Q: What is the target, and where does the antibody sit?

A: It is a DUF2249 domain-containing protein, and the site spans two loops and their neighbouring helices. All structures and binding effects here are model predictions, untested by any assay.

Q: Here is the target: MQSPASVVDRTDAPTDRPRETIDVRSLGPPEPLKRTLETLVDLSDETVLVQRNDRVPQFLFPKLEDRGYAHESVELEGEDEVVTVIWSPDA

And the starting Fv: VH: QVQLVQSGAEVKKPGSSVKVSCKASGYTSDSNFIHWVRQAPGQGLEWIGVIDLDDGWTAYNQKFKGRATITADKSTSTAYMELSSLRSEDTAVYYCARYEKPPYSDYLVLSVWGQGTLVTVSS VL: QIQLTQSPSSLSASVGDRVTITCSASSSSNYFYWYQQKPGKAPKAWIYKTSNLVSGVPSRFSGSGSGTDYTLTISSLQPEDFATYYCQQEDEVSLTFGGGTKVEIK

Predicted structure:
Amino acid sequence: MQSPASVVDRTDAPTDRPRETIDVRSLGPPEPLKRTLETLVDLSDETVLVQRNDRVPQFLFPKLEDRGYAHESVELEGEDEVVTVIWSPDA
Amino acid sequence: QVQLVQSGAEVKKPGSSVKVSCKASGYTSDSNFIHWVRQAPGQGLEWIGVIDLDDGWTAYNQKFKGRATITADKSTSTAYMELSSLRSEDTAVYYCARYEKPPYSDYLVLSVWGQGTLVTVSS
Amino acid sequence: QIQLTQSPSSLSASVGDRVTITCSASSSSNYFYWYQQKPGKAPKAWIYKTSNLVSGVPSRFSGSGSGTDYTLTISSLQPEDFATYYCQQEDEVSLTFGGGTKVEIK
Repeated sequence: MQSPASVVDRTDAPTDRPRETIDVRSLGPPEPLKRTLETLVDLSDETVLVQRNDRVPQFLFPKLEDRGYAHESVELEGEDEVVTVIWSPDA
Repeated sequence: QVQLVQSGAEVKKPGSSVKVSCKASGYTSDSNFIHWVRQAPGQGLEWIGVIDLDDGWTAYNQKFKGRATITADKSTSTAYMELSSLRSEDTAVYYCARYEKPPYSDYLVLSVWGQGTLVTVSS
Repeated sequence: QIQLTQSPSSLSASVGDRVTITCSASSSSNYFYWYQQKPGKAPKAWIYKTSNLVSGVPSRFSGSGSGTDYTLTISSLQPEDFATYYCQQEDEVSLTFGGGTKVEIK
């Protein structure tokens, strides 16, 4: 029942930056991972990426960290949805 | 409607390489990931890797990194899996597979499989 | 990384029996898939996202589970259900399969 915007406020992500949302809930591996990483290449360092997923993307996390991104996931209660917020801490 | 047709059986010597092809017919999808999975005689299924036919992006099971090379020819909608430095334990049926969306579903299912290619590694 | 422990490795049952196959994962939060494979044939997708039957799969099949423990159940075994069943977990890039359960009809 929570919007993706309100999820950012529940994380350590900056709340004063532009946000972009991708929805990967209907995709099969490895497309969610590939699309997320490609989107990050195209975004400015200031932009917070909000990934809507049906699972916690455990294997994405090391790849994000290797690229200098912070991340935090929130499992939405009453929903089959996990939101992962991704941002550059140095932007 | 989508079919995957694989190349024929191969008999190889230890130390050699094999290249298996997988041709997709009826390709109409926005993205086309082809997974490669093998099955040794009497054994279970083992994932090798995946390729996006659209742009050649790949990922591999770490076990096969350095020995497996997955490539694609977009013009013929064909994926290839090459396995080098063959050993007797590489004897297996090699499958390609891809996702399709079931009717009335929001989710993709790995429901399209090639017929399999038997690779036998023996001296 | 992910390991799936599937049990039993084989079973023998009579027509009409209720059959339960289990699959346990080394980590949670992923959905499970099931495949049916008959000798000499490619695997067929059978159950997706834990409990959804692929089109054409008989209603005597069901899937359930959460966390790390998942089951496939055949409520009344039929002769055409002789096959090996594999569980599978998807996560981001890789596919991980269980060791399989061979179901034999007495």

How do they meet?

A: Numbering is sequential along each chain; antibody residues are marked heavy or light, and unmarked ones are the target's. The heavy chain covers the stretch from R25 to K34, the light chain mainly D54 to F59. Each round modifies the template, the best design so far.

Q: Round 1 makes the replacements heavy Y107->N and light E92->M. The tyrosine touches R25 and S26; the glutamate hydrogen-bonds to the Q58 and F59 backbone. Is binding better or worse?

A: Worse, by prediction, with no reliable placement. Methionine's side chain cannot replicate those hydrogen bonds, which may contribute.

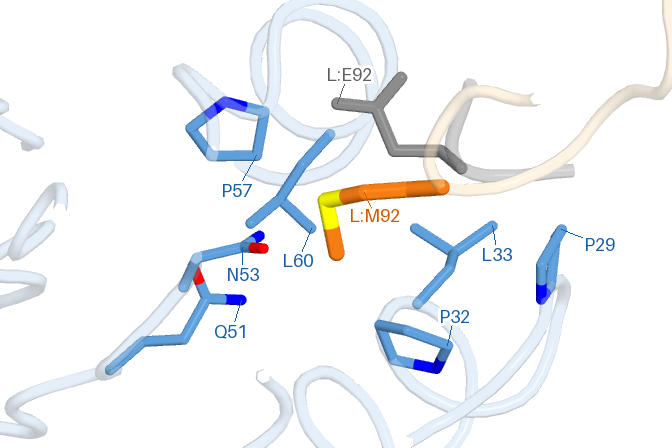
Light E92->M near P57 and L60, with the old side chain gray, the new orange and target residues blue. In every panel, a dashed line is a polar contact in that particular model; some don't hold up in repeat predictions, and the text doesn't count them.

Q: Round 2 tries heavy W57->E and heavy L108->I. The tryptophan lies against P30 and K34, the leucine against L27. Does the fit improve?

A: Yes, predicted binding improves, and this becomes the template. Heavy E57 forms a salt bridge with K34, though near E38; heavy I108 adds S26; and light Y31 gains the D54 backbone and R55. Charge pairing may help, but neither replacement is isolated.

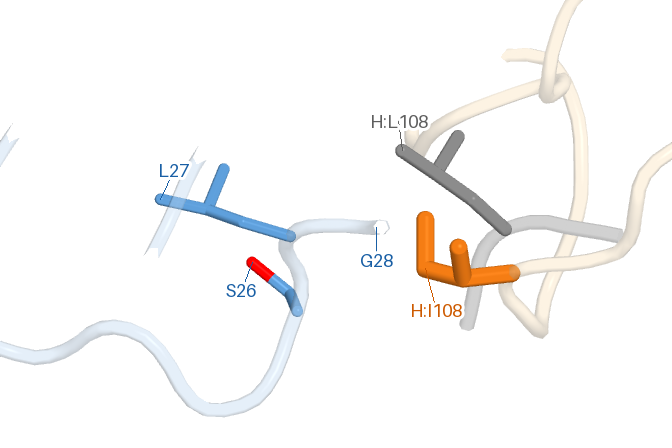
Heavy L108->I beside S26, L27 and G28.

Q: Round 3 brings heavy I108->W and light L95->M. The isoleucine touches S26 and L27; the leucine grazes P29. Does this match, exceed or fall short of the template?

A: It falls far short in the model, without a dependable pose. Tryptophan may be too bulky beside this loop.

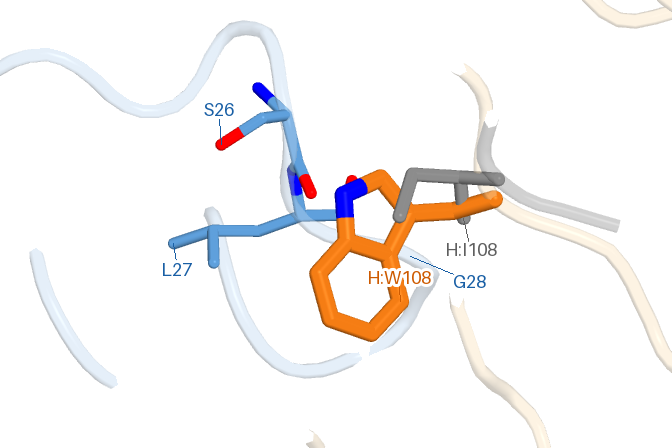
Heavy I108->W overlaid on the template's pose, by S26 and L27.

Q: Round 4 has heavy S31->N, which skims E31, and light E92->W, which held the backbone from Q58 to L60. Better or worse?

A: Predicted binding is worse. The asparagine still skims E31. The tryptophan touches P32, L33, Q51, P57 and L60, probably a poor trade for the backbone hydrogen bonds.

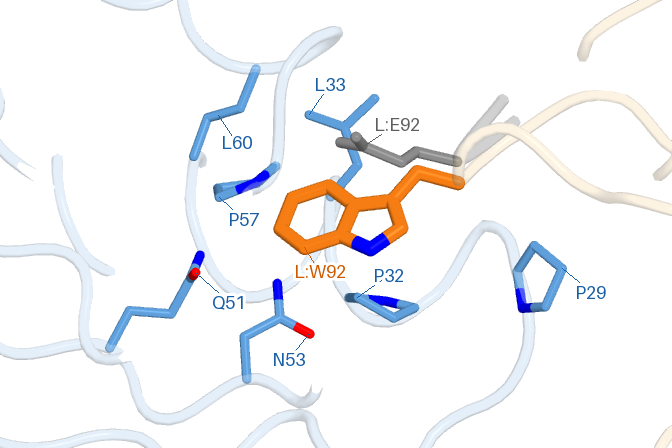
Light E92->W among P32, L33, P57 and L60.

Q: Round 5 pairs heavy E57->I, at a salt bridge with K34, and light Y33->T, at a faint R55 contact. Does binding improve?

A: No, computed binding is about unchanged, so the template stays. The isoleucine still touches K34, the threonine makes no lasting contact, and light V93 leaves P30. That bridge seems dispensable, perhaps because heavy D52 and heavy D55 also pair with K34.

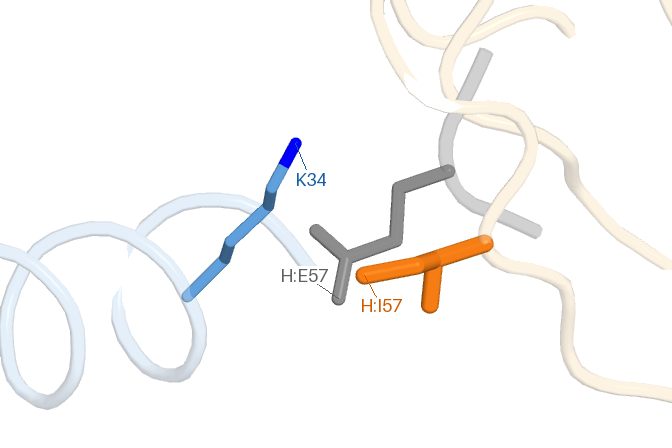
Heavy E57->I beside K34.

Q: Round 6 makes heavy D52->F and light V93->Y. The aspartate pairs with K34; the valine rests on P30. Is binding retained?

A: It is predicted to fall far short, and no clear pose emerges. Lost charge pairing or added bulk could be responsible.

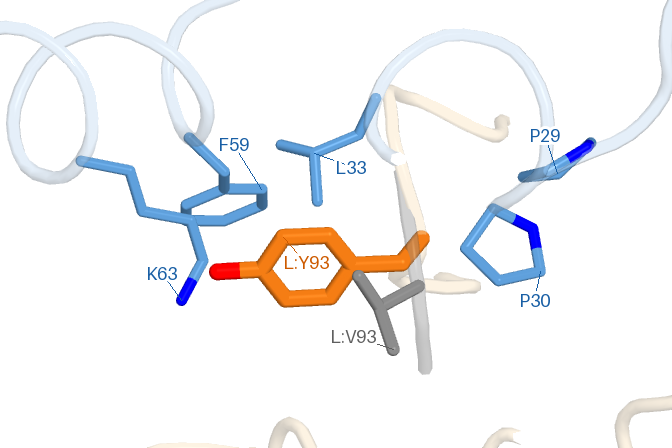
Light V93->Y near P30, L33 and F59.

Q: Round 7 tries heavy F33->E and light L95->Y. The phenylalanine covers P30, E31 and K34; the leucine grazes P29. Better or worse?

A: Far worse in the model, with placement uncertain. Swapping a ring for a negative charge beside E31 is plausibly costly.

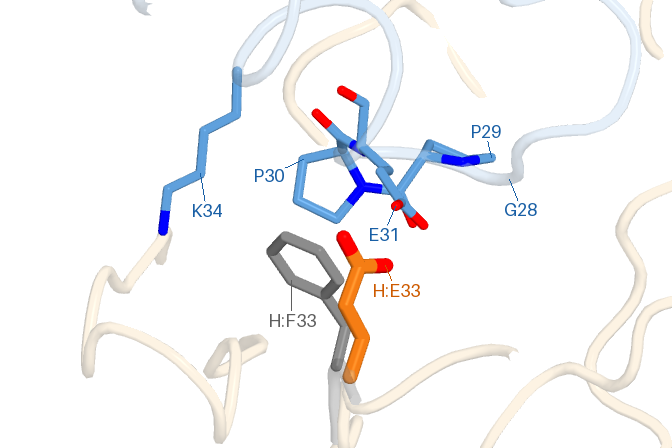
Heavy F33->E overlaid on the template's pose, by P30, E31 and K34.

Q: Round 8 combines heavy H35->F and heavy D55->K. The histidine hydrogen-bonds to the P29 backbone; the aspartate pairs with K34, near E38. Does complementarity improve?

A: No, predicted binding worsens greatly, and the pose is unresolved. Phenylalanine cannot make that bond, and lysine may repel K34.

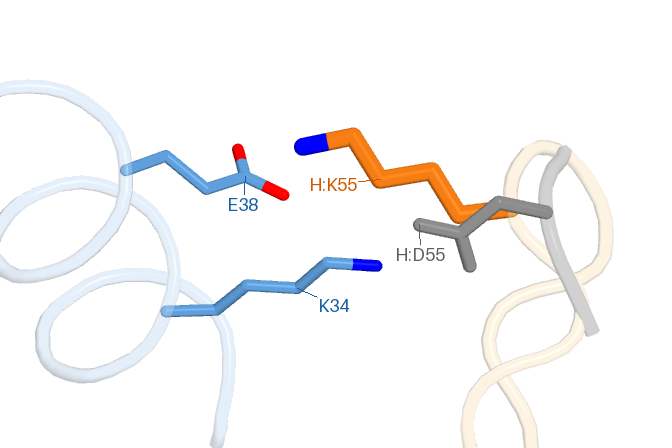
Heavy D55->K overlaid on the template's pose, by K34 and E38.

Q: Round 9 has heavy I108->F, at S26 and L27, and light E92->D, at the Q58 to L60 backbone. How does it compare?

A: It falls far short by prediction, in a different pose. The phenylalanine meets P30 and E31; the aspartate keeps bonds to Q58 and F59 but loses L60. The ring may not fit the original arrangement.

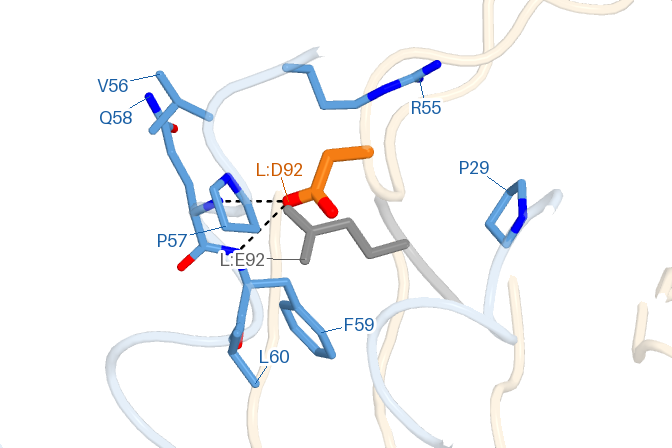
Light E92->D beside P57, Q58, F59 and L60.

Q: Round 10 makes light E90->W and light V93->F. The glutamate touches P29 and pairs with R55; the valine touches P30. Better or worse?

A: Far worse, as modelled, with no trustworthy pose. The rings may crowd the prolines, and tryptophan cannot form the salt bridge.

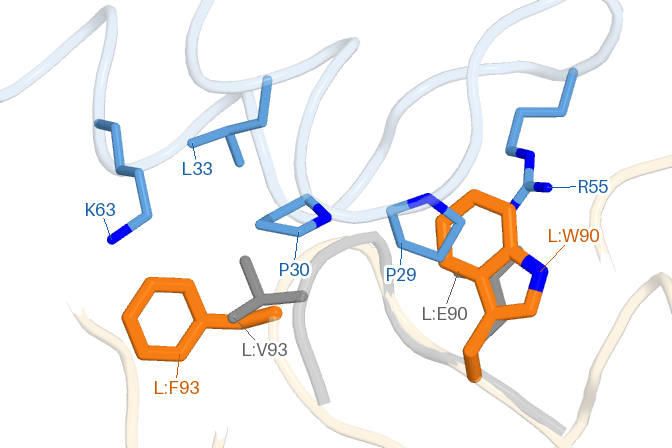
Light E90->W and light V93->F overlaid on the template's pose, by P29, P30 and R55.

Q: Round 11 tries heavy D52->W and light E90->M, at salt bridges with K34 and R55 respectively. Does the fit improve?

A: No, expected binding drops sharply, and no placement is convincing. Both basic target residues probably need these acidic partners.

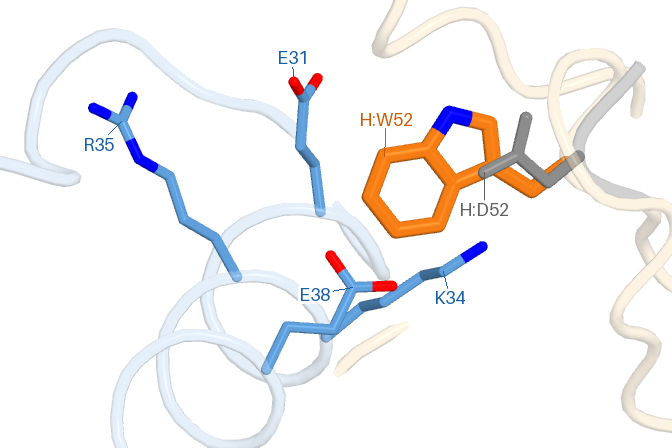
Heavy D52->W overlaid on the template's pose, by E31 and K34.

Q: Round 12 brings light Y31->Q, which contacts D54 and R55, and light E92->V, which bonds to the Q58 to L60 backbone. Is binding retained?

A: It falls far short in the prediction, leaving the pose uncertain. Valine's side chain cannot hydrogen-bond, a possible cause.

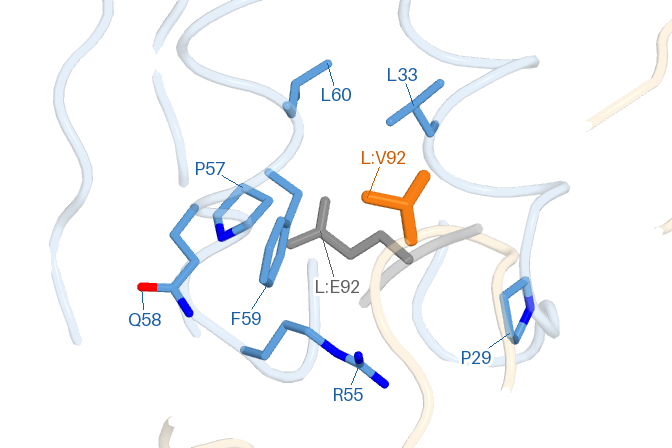
Light E92->V overlaid on the template's pose, by Q58, F59 and L60.

Q: Round 13 pairs heavy F33->N, over P30, E31 and K34, with light V93->F, on P30. Better or worse?

A: Worse, by prediction. The asparagine keeps P30 and hydrogen-bonds to E31, while light F93 reaches L33. Heavy I108 loses L27, and heavy D52 sits near the like-charged E31. The new bond apparently does not offset these changes.

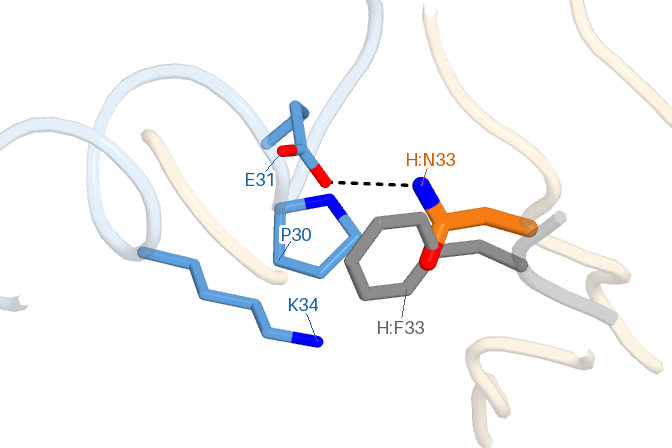
Heavy F33->N beside P30, E31 and K34.

Q: Round 14 makes heavy F33->Q, over that same patch, and heavy I108->H, at S26 and L27. Does binding improve?

A: No, modelled binding is much worse, with no settled pose. Losing one ring's coverage or adding another beside the loop could explain it.

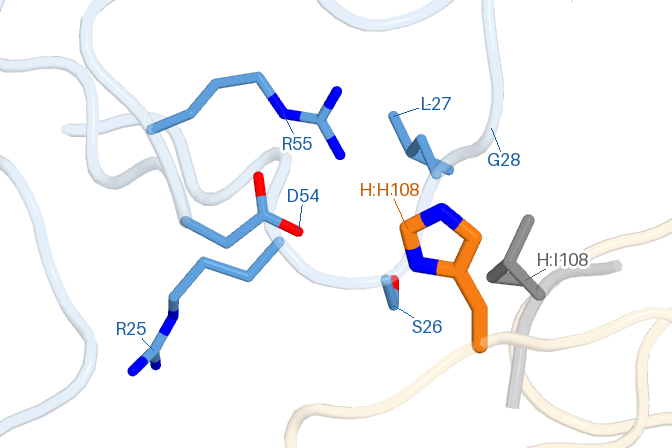
Heavy I108->H near S26, L27 and G28.

Q: Round 15 combines heavy F33->N, again over P30, E31 and K34, with heavy Y99->I, against G28 and P29. How does it compare?

A: Predicted binding falls far short. The asparagine only bonds to E31, the isoleucine touches only G28, and heavy D52 nears E31. Reduced contact with both prolines probably matters.

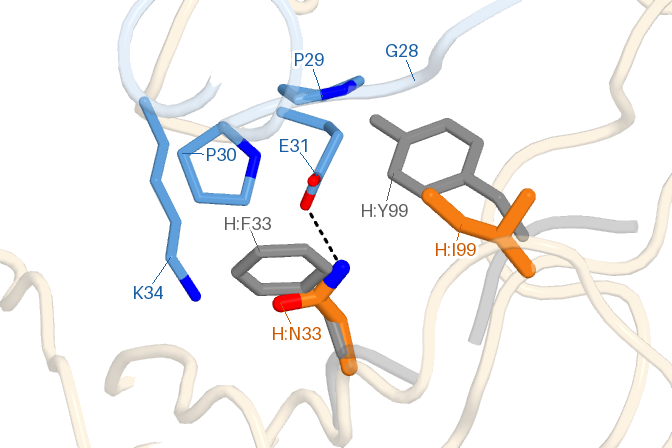
Heavy F33->N and heavy Y99->I around G28, P29, P30 and E31.

Q: Round 16 tries heavy Y107->R and light Y31->R. The first tyrosine has no lasting contact in the template; the second touches D54 and R55. Better or worse?

A: Better in the model, and both carry forward. Heavy R107 makes backbone-to-backbone bonds with S26 and G28, touches L27 and pairs with E31. Light R31 pairs with D54 and bonds to the V24, R25 and L27 backbone. Light N30 gains a bond to D54, as do light E90 and light D91 to R55. Together these likely outweigh placing arginines near R35 and R55.

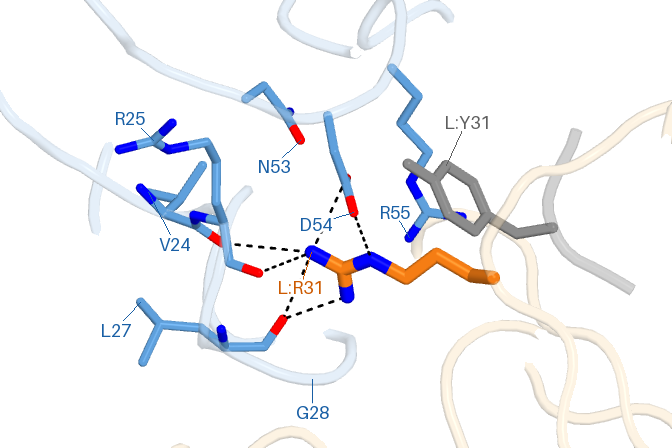
Light Y31->R among V24, R25, L27 and D54.

Q: Round 17 has heavy E57->Y, at its K34 bridge, and light R31->N, at that D54 and backbone network. Does the fit improve?

A: No, predicted binding is about equal, and the template stays. The tyrosine touches P30 and K34; the asparagine bonds to D54. Heavy R107 trades its S26 to G28 contacts for the R25 backbone. The contacts do not readily explain the tie.

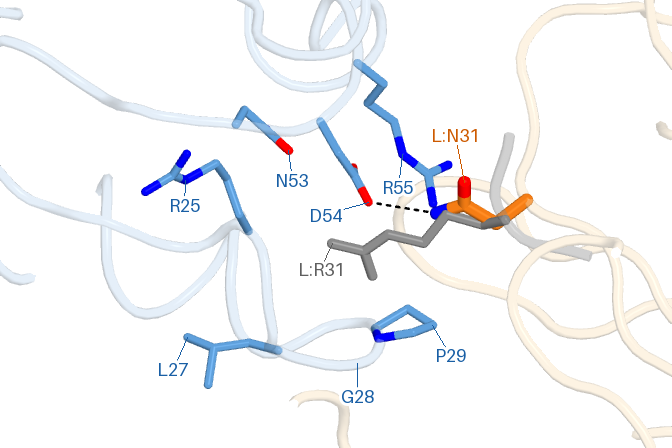
Light R31->N near R25, L27 and D54.

Q: Round 18 makes heavy E100->G and heavy I108->S. The glutamate has no stable contact; the isoleucine now only brushes R25 to G28. Does this match, exceed or fall short of the template?

A: It exceeds it by prediction, and both are kept. Heavy S108 touches L27 and bonds backbone-to-backbone with S26, and light L95 settles against P29, although heavy R107 loses its E31 bridge and light D91 its R55 bond. Smaller residues may let the loops nest closer.

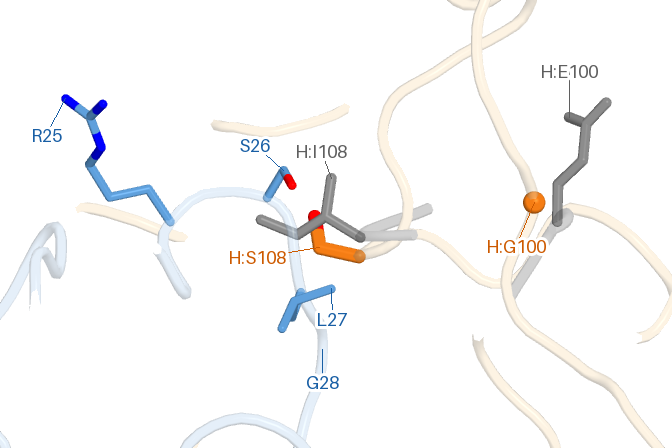
Heavy I108->S and heavy E100->G, with S26, L27 and G28.

Q: Which design is best overall?

A: The round 18 design, predicted to bind far better than the start, with a confidently modelled interface. It carries heavy W57->E, heavy E100->G, heavy Y107->R, heavy L108->S and light Y31->R.

Its sequence is: VH: QVQLVQSGAEVKKPGSSVKVSCKASGYTSDSNFIHWVRQAPGQGLEWIGVIDLDDGETAYNQKFKGRATITADKSTSTAYMELSSLRSEDTAVYYCARYGKPPYSDRSVLSVWGQGTLVTVSS VL: QIQLTQSPSSLSASVGDRVTITCSASSSSNRFYWYQQKPGKAPKAWIYKTSNLVSGVPSRFSGSGSGTDYTLTISSLQPEDFATYYCQQEDEVSLTFGGGTKVEIK

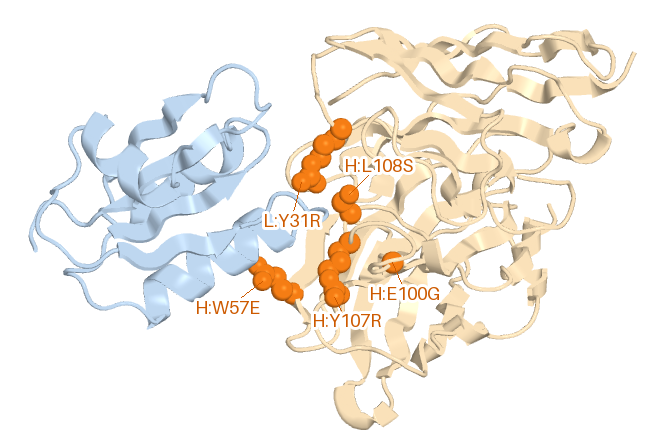
The final complex, target pale blue and binder pale orange, with side chains that differ from the start as orange spheres.

Q: What does this target want from a binder?

A: Replacements come in pairs, so individual roles are inferred. The predictions favor aromatic heavy F33 and heavy Y99 over the P29 and P30 region, with heavy H35 bonding to its backbone. They favor acids at heavy 52 and heavy 55 for K34 and at light 90 for R55, plus glutamate at light 92 for the backbone around Q58. Along V24 to G28, they favor arginines at heavy 107 and light 31, the latter also pairing with D54, and a small heavy 108 alongside glycine at heavy 100. Heavy 57 seems tolerant, and asparagine may serve at light 31. They disfavor rings at heavy 108 or light 93, polar replacements for heavy F33, and removing the acids at heavy 52, light 90 or light 92.